# Fitting a nanobody to the charged helices of a CATRA-associated protein

A helical surface that mixes charged and oily side chains poses a chemical problem. A binder has to cover the oily patches while offering partners to the acids and bases it pulls away from water. The target here, a CATRA-Associated Small Protein domain-containing protein from Cryptosporangium, presented such a surface to a 119-residue nanobody.

Target sequence: MPGSESVSTLPAHLVDEFRHVLADLSGRWLLPSADWEAVESWVGRGEDALRTGDRDEFTQVVRELAFYGSGRAVDASRGSREGPPPRLRERTRRIIHTLRPPAHDEPR

Starting nanobody: EVQLLESGGGLVQPGGSLRLSCAASGRTSDIYLMAWFRQAPGKERELVSEILKYGSAFYADSVKGRFTISRDNSKNTLYLQMNSLKPEDTAVYYCNAKRRVGGGTADYWGQGTLVTVSS

The predicted pose of the binder on its target:
């Protein structure tokens, strides 16, 4: 089946916020495994909302990811903190690539 | 903890402008959301605007196009530029910050700054 091209209907500032969050997630976040499970779920919902153009859902996703990105307190009792699982790292890389403007001639 | 201190309120004529500031101090690195709320006499406190870490902003319908929220992360300061002010904007304006603490959220509130729009 042909894919949807609805991503352009979402506000550009929200798409940009999502892209920045995913880049930061891949390079800087250290979270317990349970938190990564939640983050992966939210990233998946964000990807679905991009595909369908669901503004309310995408807004919720961006807000929820902001919560996880703020938790850098040192607390060893919560278990070990780790970078993103490899599968999530690869998923975020693909999403970020998809969100880049299409390659095209800009003034040279 | 987080302490929030608002400033910039005052008396202004309709159509005028004000810029509110909210200085955050303390454990500010874990703040994931900052916002302005307002409360007019006899009314419930309402959300005016909020802003995410990378600058994405949301506004109540009543202020869209007139108010602009911004934050300066290097100064831990939240701003609200209020243009084209109307009498119904008269309220005490409160700064709010949400900080992640463990697995939950802590809310912090400033003391408020009064904005009066009157001729």
């Amino acid at each position: 089946m042909p894919g949807s091209e609805s991503v352009s209907t979402l506000p550009a500032h929200l798409v940009d916020e999502f892209r920045h969050v995913l880049a930061d997630l891949s390079g800087r976040w250290l979270l317990p495994s349970a938190d990564w499970e939640a983050v992966e779920s939210w990233v998946g919902r964000g990807e679905d909302a991009l595909r369908t153009g669901d503004r309310d859902e995408f807004t919720q996703v961006v807000r929820e990811l902001a919560f996880y990105g703020s938790g850098r307190a040192v607390d060893a009792s919560r278990g070990s903190r780790e970078g993103p699982p490899p599968r999530l790292r690869e998923r975020t890389r693909r999403i970020i690539h998809t969100l880049r403007p299409p390659a095209h001639d800009e003034p040279r | 903890e987080v302490q929030l201190l608002e400033s910039g309120g005052g008396l202004v004529q309709p159509g005028g402008s004000l810029r509110l500031s909210c200085a955050a101090s303390g454990r500010t690195s874990d703040i994931y959301l900052m916002a302005w709320f307002r409360q007019a006499p006899g009314k419930e406190r309402e959300l005016v605007s909020e802003i995410l870490k990378y600058g994405s902003a949301f506004y109540a319908d009543s202020v869209k196009g007139r108010f602009t929220i911004s934050r300066d992360n290097s100064k831990n300061t939240l701003y609200l530029q209020m243009n084209s002010l109307k009498p119904e904007d008269t309220a005490v304006y409160y700064c709010n910050a949400k900080r992640r603490v463990g697995g939950g959220t802590a809310d912090y509130w400033g003391q408020g700054t009064l904005v009066t729009v009157s001729s």

Residues are numbered sequentially along each chain, without an antibody numbering scheme. All structures and effects were computed rather than measured, by comparing how a structure-predicting model rated each interface.

At the start, the nanobody's CDR2 loop lay against the target's H13 to D24 stretch, while its E50 formed a salt bridge with the target's R63. Y32 in CDR1 and R100 in CDR3 met the target around F67. Each mutant was built on the working design, the best so far, and compared with it.

## G104→S

G104→S in CDR3 left predicted binding essentially unchanged. Glycine and serine both merely grazed the target's F67, so the added hydroxyl had no evident job. A few new CDR2 contacts made no clear difference, and the starting sequence remained the working design.

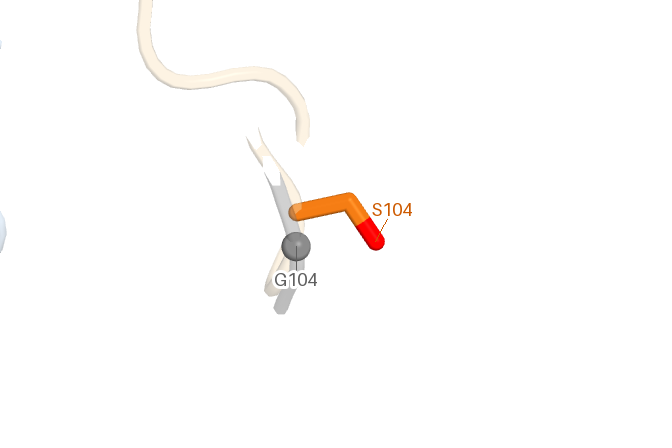
G104→S, with no target residue near enough to draw; close-ups show old side chains in gray, new ones in orange and target residues in blue. In every panel, a dashed line is a polar contact in that particular model; the text goes by what most predictions agree on, which may be fewer bonds.

## Y32→R

Y32→R in CDR1 was predicted to weaken binding. The tyrosine had rested against the target's A66, F67 and S70, a largely nonpolar patch that may suit a long, charged side chain poorly. The mutant could not be placed reliably, so that explanation remained an inference, and tyrosine stayed.

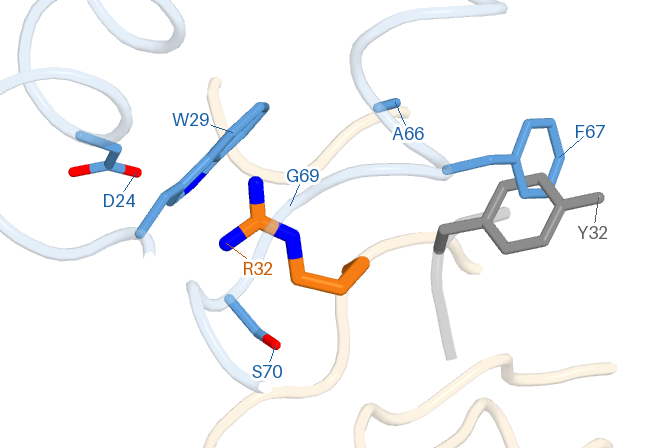
Y32→R near the target's A66, F67 and S70.

## Y32→T and R100→L

Combining Y32→T with R100→L was expected to reduce affinity. Threonine offered less surface to the A66 and F67 patch, and leucine could not reproduce the arginine's salt bridge to the target's D35 or its hydrogen bond to the Y68 backbone. With no dependable pose, neither replacement could be singled out, and both were dropped.

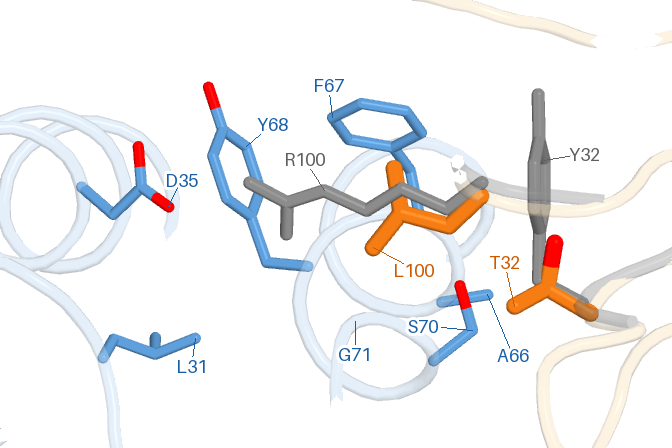
Y32→T and R100→L overlaid on the earlier pose, near the target's D35, A66, F67 and Y68.

## K53→R and Y54→F

The CDR2 mutant carrying K53→R and Y54→F was expected to be a stronger binder, and it became the working design. Arginine preserved lysine's salt bridge to the target's D24 and added a hydrogen bond to the backbone of G69. Phenylalanine gave up tyrosine's hydrogen bond to D24 but still lay against E17, H20, V21 and D24, with its backbone bonded to E17.

The hydroxyl therefore looked dispensable. Arginine's broader hydrogen-bonding group may have helped, though the two replacements were never tested separately.

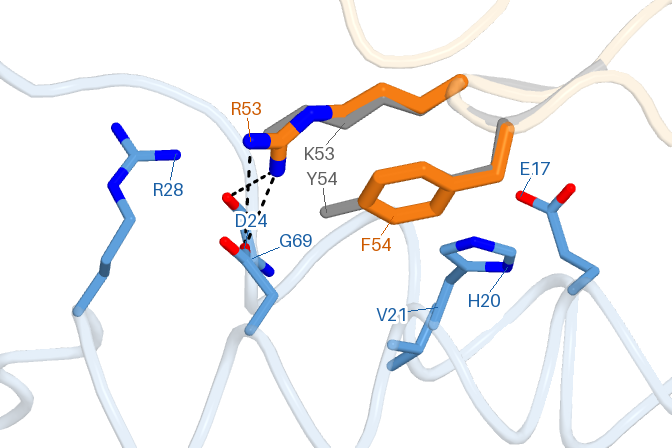
K53→R and Y54→F among the target's E17, H20, V21, D24 and G69.

## Y32→F and G55→S

Y32→F together with G55→S was predicted to weaken binding. Phenylalanine touched the same target residues as tyrosine (A66, F67 and S70), and serine retained glycine's backbone hydrogen bond to E17. The contacts did not explain the decline, and neither replacement was kept.

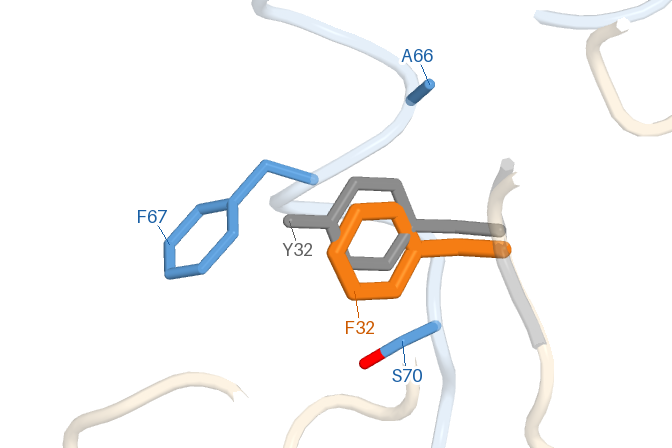
Y32→F beside the target's A66, F67 and S70.

## R100→W and G104→W

Placing R100→W and G104→W in CDR3 was expected to reduce affinity sharply. The arginine's salt bridge to the target's D35 was no longer possible, and a bulky ring stood where glycine had just brushed F67. Lost charge pairing and crowding were both plausible causes, but no trustworthy pose emerged to distinguish them. The mutant was discarded.

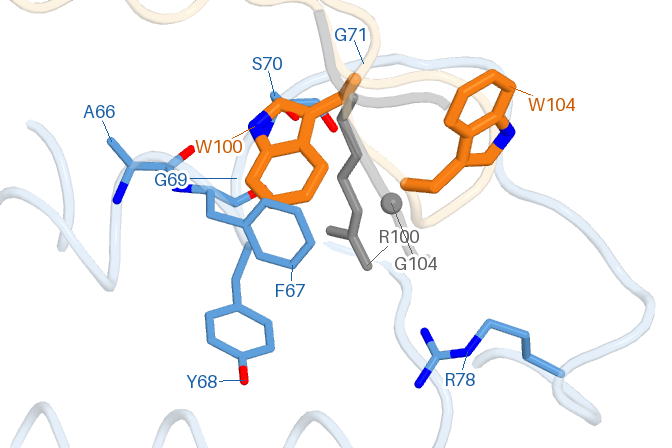
R100→W and G104→W overlaid on the earlier pose, near the target's F67, Y68, S70 and R78.

## G55→V

G55→V alone gave what was expected to be a much weaker binder, with no reliable pose. The glycine had hydrogen-bonded to the target's E17 through its backbone. Glycine can adopt turn geometries that strain other residues, especially branched ones like valine, so CDR2 may have lost the shape needed for that bond. This would also fit the earlier decline with serine, and glycine stayed.

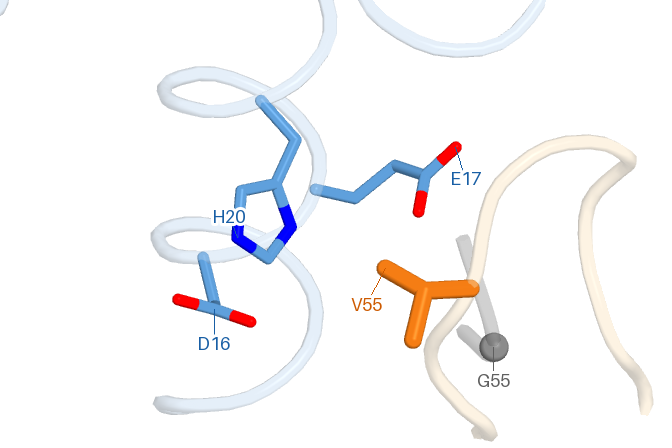
G55→V near the target's D16, E17 and H20.

## R53→P and A57→T

Predicted binding weakened with R53→P and A57→T. Proline touched the target's A66 but lost arginine's salt bridge to D24 and hydrogen bond to G69. Threonine, like alanine, only skimmed H13, while the neighboring binder residue F58 lost its hold on the target's L14 and T59. Either disturbance could have contributed, and the pair was set aside.

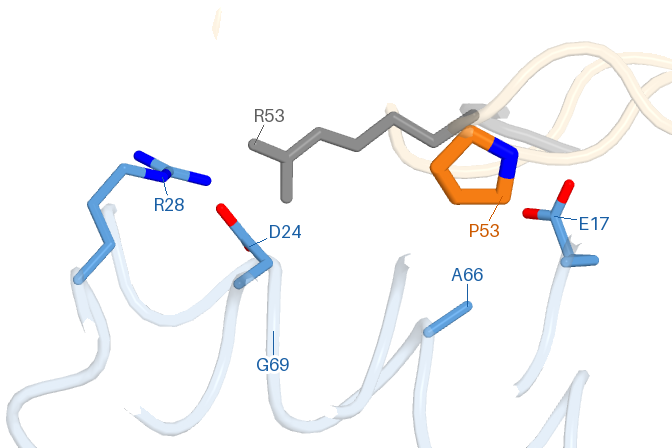
R53→P near the target's D24, A66 and G69.

## Y32→Q and F58→Y

The mutant with Y32→Q and F58→Y was expected to be a weaker binder. Glutamine scarcely reached the target's A66, leaving F67 and S70 behind. Tyrosine only brushed T59, where phenylalanine had covered both it and L14. The pose also shifted, and the binder's R53 and R100 lost hydrogen bonds to the target backbone. More polar side chains may have seated poorly on these patches, and neither was retained.

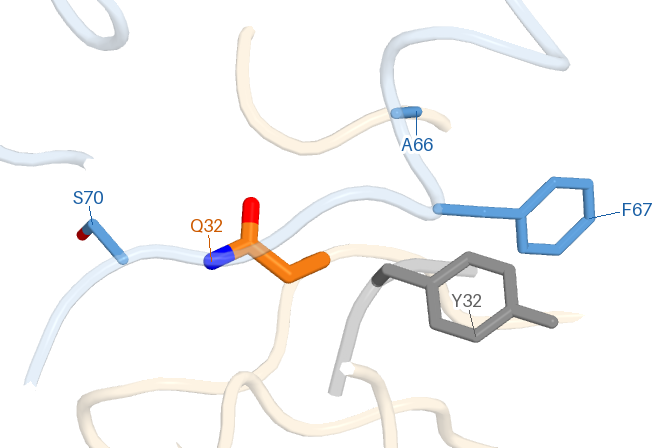
Y32→Q near the target's A66, F67 and S70.

## S56→K

S56→K was predicted to weaken binding greatly. The CDR2 serine had nestled against the target's E17, bonding to it through the backbone and also hydrogen-bonding to H13. Lysine might seem a natural partner for glutamate, but it probably could not fit where a short hydroxyl had. The mutant's placement was too uncertain to confirm this, and serine remained.

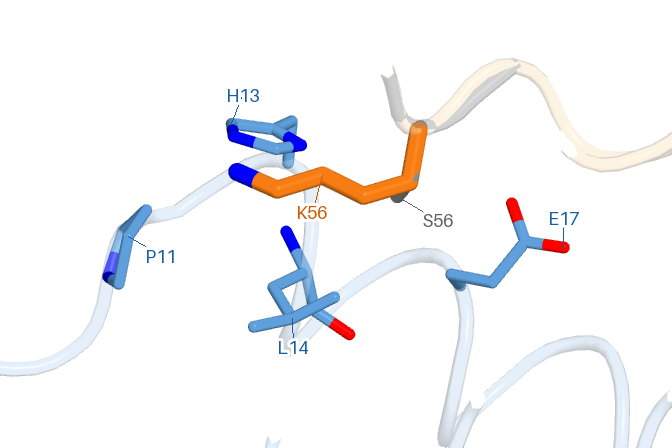
S56→K overlaid on the earlier pose, near the target's H13, L14 and E17.

## D30→S and R53→I

A large drop in predicted affinity followed D30→S and R53→I. The CDR1 aspartate had made only glancing contact with the target's S70, R72 and A73, whereas the arginine had bonded to D24 and G69. Isoleucine could make neither of those side-chain bonds, which made it the likelier cause, although the paired change and lack of a credible pose left this open. Both were dropped.

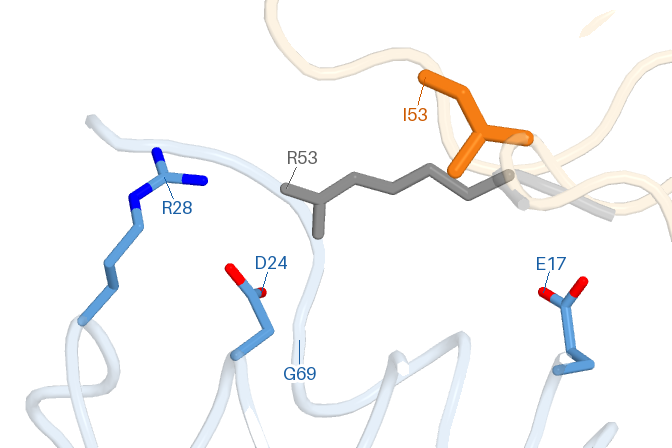
R53→I overlaid on the earlier pose, near the target's E17, D24, R28 and G69.

## Y32→P

Y32→P was predicted to strengthen binding and was carried forward. Proline met the same A66, F67 and S70 patch as tyrosine, and the binder's L33 and K98 now also lay against the target's F67. R53 and R100 lost their hydrogen bonds to the target's G69 and Y68, while R100 gained a backbone bond to S70.

A compact, rigid ring may have shaped CDR1 so that its neighbors could close around F67. Size alone seemed insufficient, since the threonine mutant had fared worse, albeit with a second replacement.

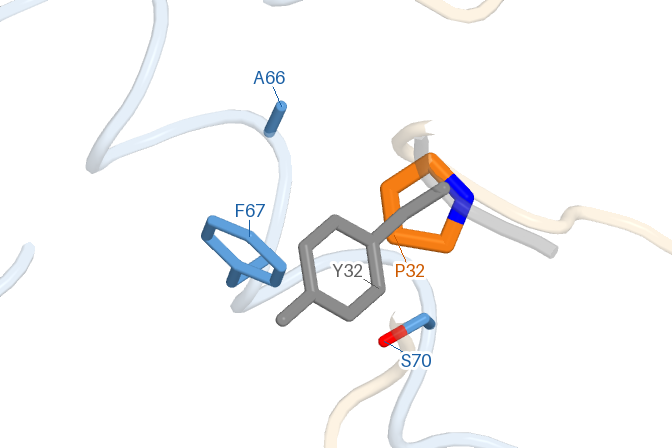
Y32→P beside the target's A66, F67 and S70.

## L52→F and G103→Y

L52→F with G103→Y had no clear effect on predicted affinity. Phenylalanine extended leucine's contact with the target's E17 to V62 and R63, and tyrosine leaned on R78, which glycine had hardly reached. Touching more of the target brought no net benefit here, so the working design stood.

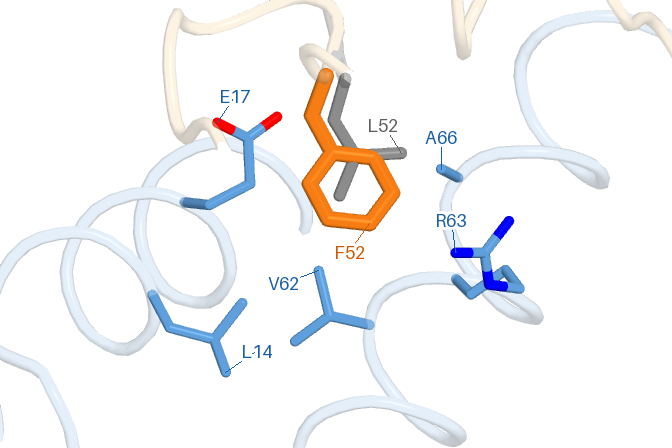
L52→F among the target's E17, V62 and R63.

## T105→V and A106→V

The CDR3 pair T105→V and A106→V was expected to enhance affinity, and both entered the working design. Valine at 105 settled against the target's F67, which threonine had only grazed, although the binder's P32 lost contact with S70. Exchanging a hydroxyl for a methyl plausibly suited the aromatic ring. Position 106 had no lasting target contact with either side chain, but an indirect contribution could not be excluded.

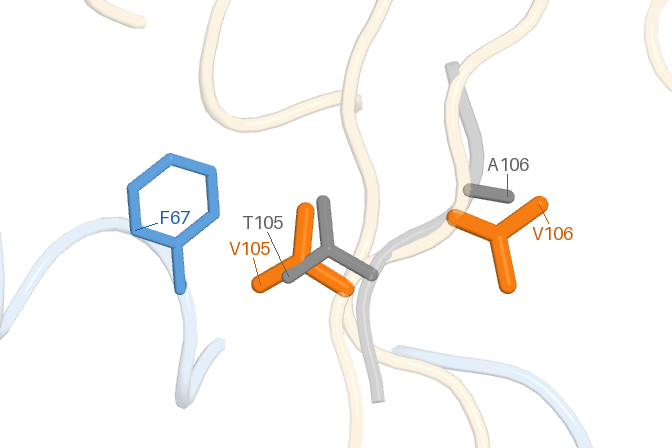
T105→V and A106→V with the target's F67.

## R100→L and V101→Q

R100→L and V101→Q yielded what was expected to be a weaker binder, so neither was kept. Leucine still touched the target's F67 but lost the D35 salt bridge and the contact with Y68. Position 101 made no persistent contact before or after. The arginine's interactions seemed to outweigh any repulsion from the target's nearby R78, though this pair did not isolate them.

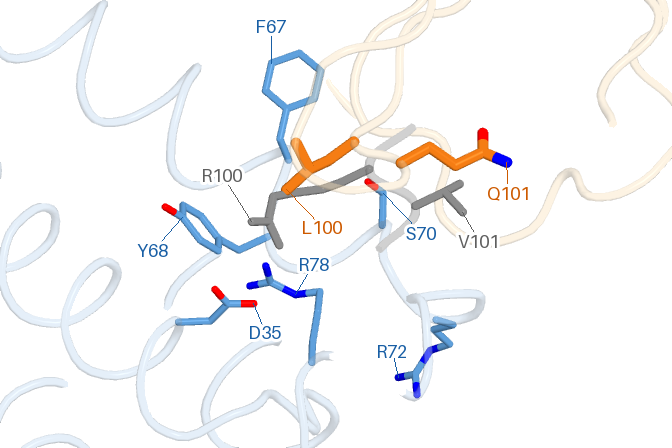
R100→L and V101→Q near the target's D35, F67, Y68 and R78.

## G55→S and R99→P

Together, G55→S and R99→P were predicted to weaken binding severely. This time serine lost the backbone hydrogen bond to the target's E17, and proline gave up arginine's faint contact with S70. Disruption of CDR2 was a reasonable suspect, but proline could also have distorted CDR3. The working design was unchanged.

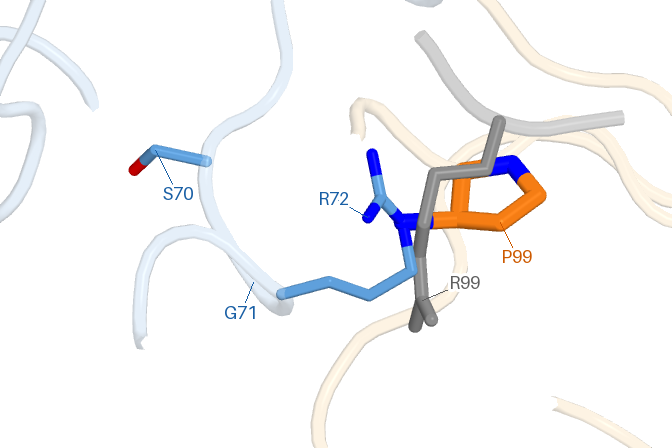
R99→P near the target's S70, G71 and R72.

## K98→Y

On its own, K98→Y was expected to reduce affinity drastically. The CDR3 lysine had lain against the target's F67, as had the binder's P32, L33, R100 and V105. A flexible chain may have fitted that crowded space where a stiff ring could not. No convincing pose was available to check this, and lysine stayed.

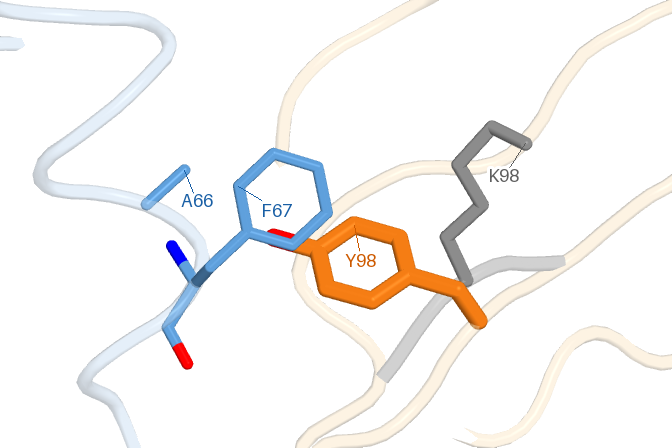
K98→Y overlaid on the earlier pose, near the target's A66 and F67.

## L52→F and A57→V

Pairing L52→F with A57→V was expected to make a far weaker binder, and the mutant was rejected. Phenylalanine added the target's V62 to leucine's contacts with E17 and R63, while valine, like alanine, only skimmed H13. Elsewhere, the binder's D30 lost a salt bridge to the target's R28, P32 left F67, and F58 left L14.

L52→F had appeared in a neutral mutant, whereas both branched replacements at 57 accompanied declines. That cast suspicion on valine, although the backgrounds and partner replacements differed.

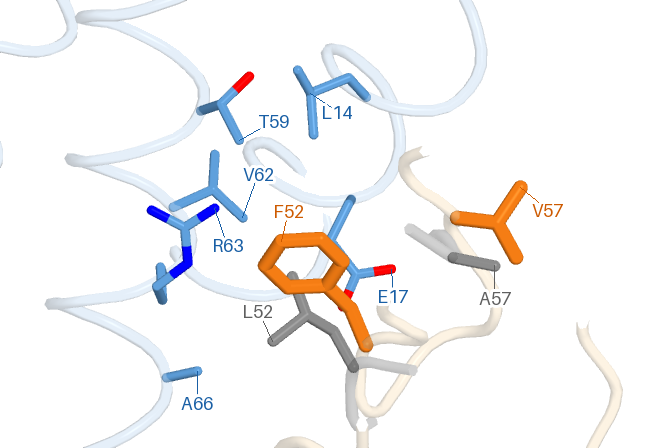
L52→F and A57→V near the target's L14, E17, V62 and R63.

## D30→A and F58→P

With D30→A and F58→P, predicted binding stayed about level. Alanine traded the salt bridge to the target's R28 for contact with S70. Proline held on to T59 but not L14, and the binder's Y59 joined it against the target's T59. The lost contacts were either dispensable or offset by the new ones, and the working design was retained.

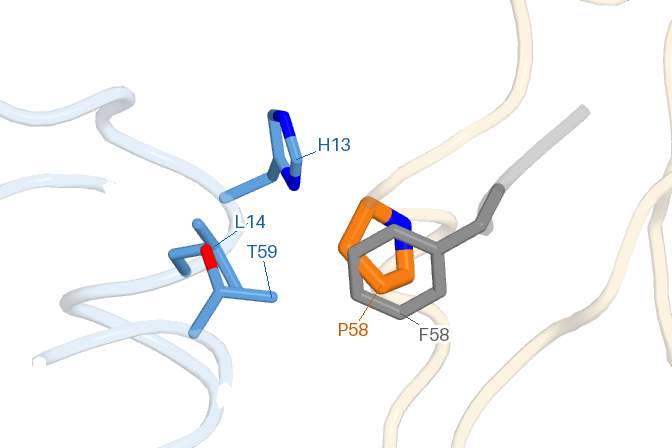
F58→P near the target's H13, L14 and T59.

## The final design

The best design carried Y32→P, K53→R, Y54→F, T105→V and A106→V. It was predicted to bind far more strongly than the starting nanobody, with a confidently modelled interface.

Final nanobody: EVQLLESGGGLVQPGGSLRLSCAASGRTSDIPLMAWFRQAPGKERELVSEILRFGSAFYADSVKGRFTISRDNSKNTLYLQMNSLKPEDTAVYYCNAKRRVGGGVVDYWGQGTLVTVSS

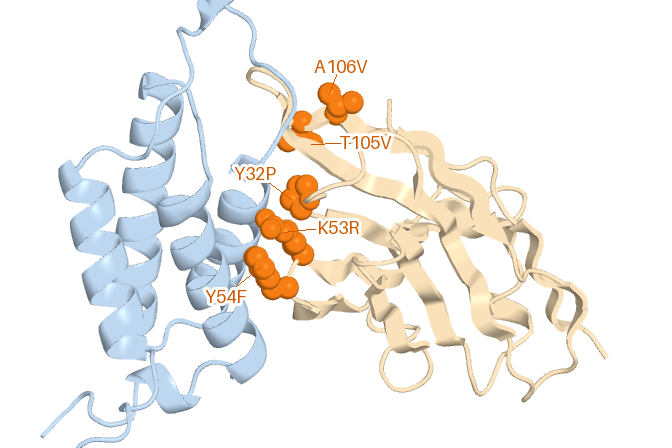
The final complex, with the target in pale blue, the nanobody in pale orange and side chains that differ from the start as orange spheres.

## What this target wants

The predictions favored a close nonpolar fit around the target's F67, supplied by the binder's P32, L33, V105 and the flexible chains of K98 and R100. Proline was the only replacement at 32 that improved predicted binding, and tyrosine at 98 was strongly disfavored.

Around the target's E17, they favored a CDR2 that presented backbone hydrogen bonds from residues 53 to 56. That meant glycine at 55, a small serine at 56 that also reached H13, and probably alanine at 57. Phenylalanine at 54 covered the target's H20 and V21 without needing a hydroxyl.

The favored charge pairs joined the binder's R53 to the target's D24 and its R100 to D35. Every mutant that removed either positive charge fared worse, though each carried a second replacement. The binder's E50 also paired with R63 but was never varied, while positions 30 and 58 appeared more forgiving.

The changes to avoid, according to these predictions, were bulk at 55, 56 or 98, branching at 57, and uncharged side chains facing the target's D24 or D35.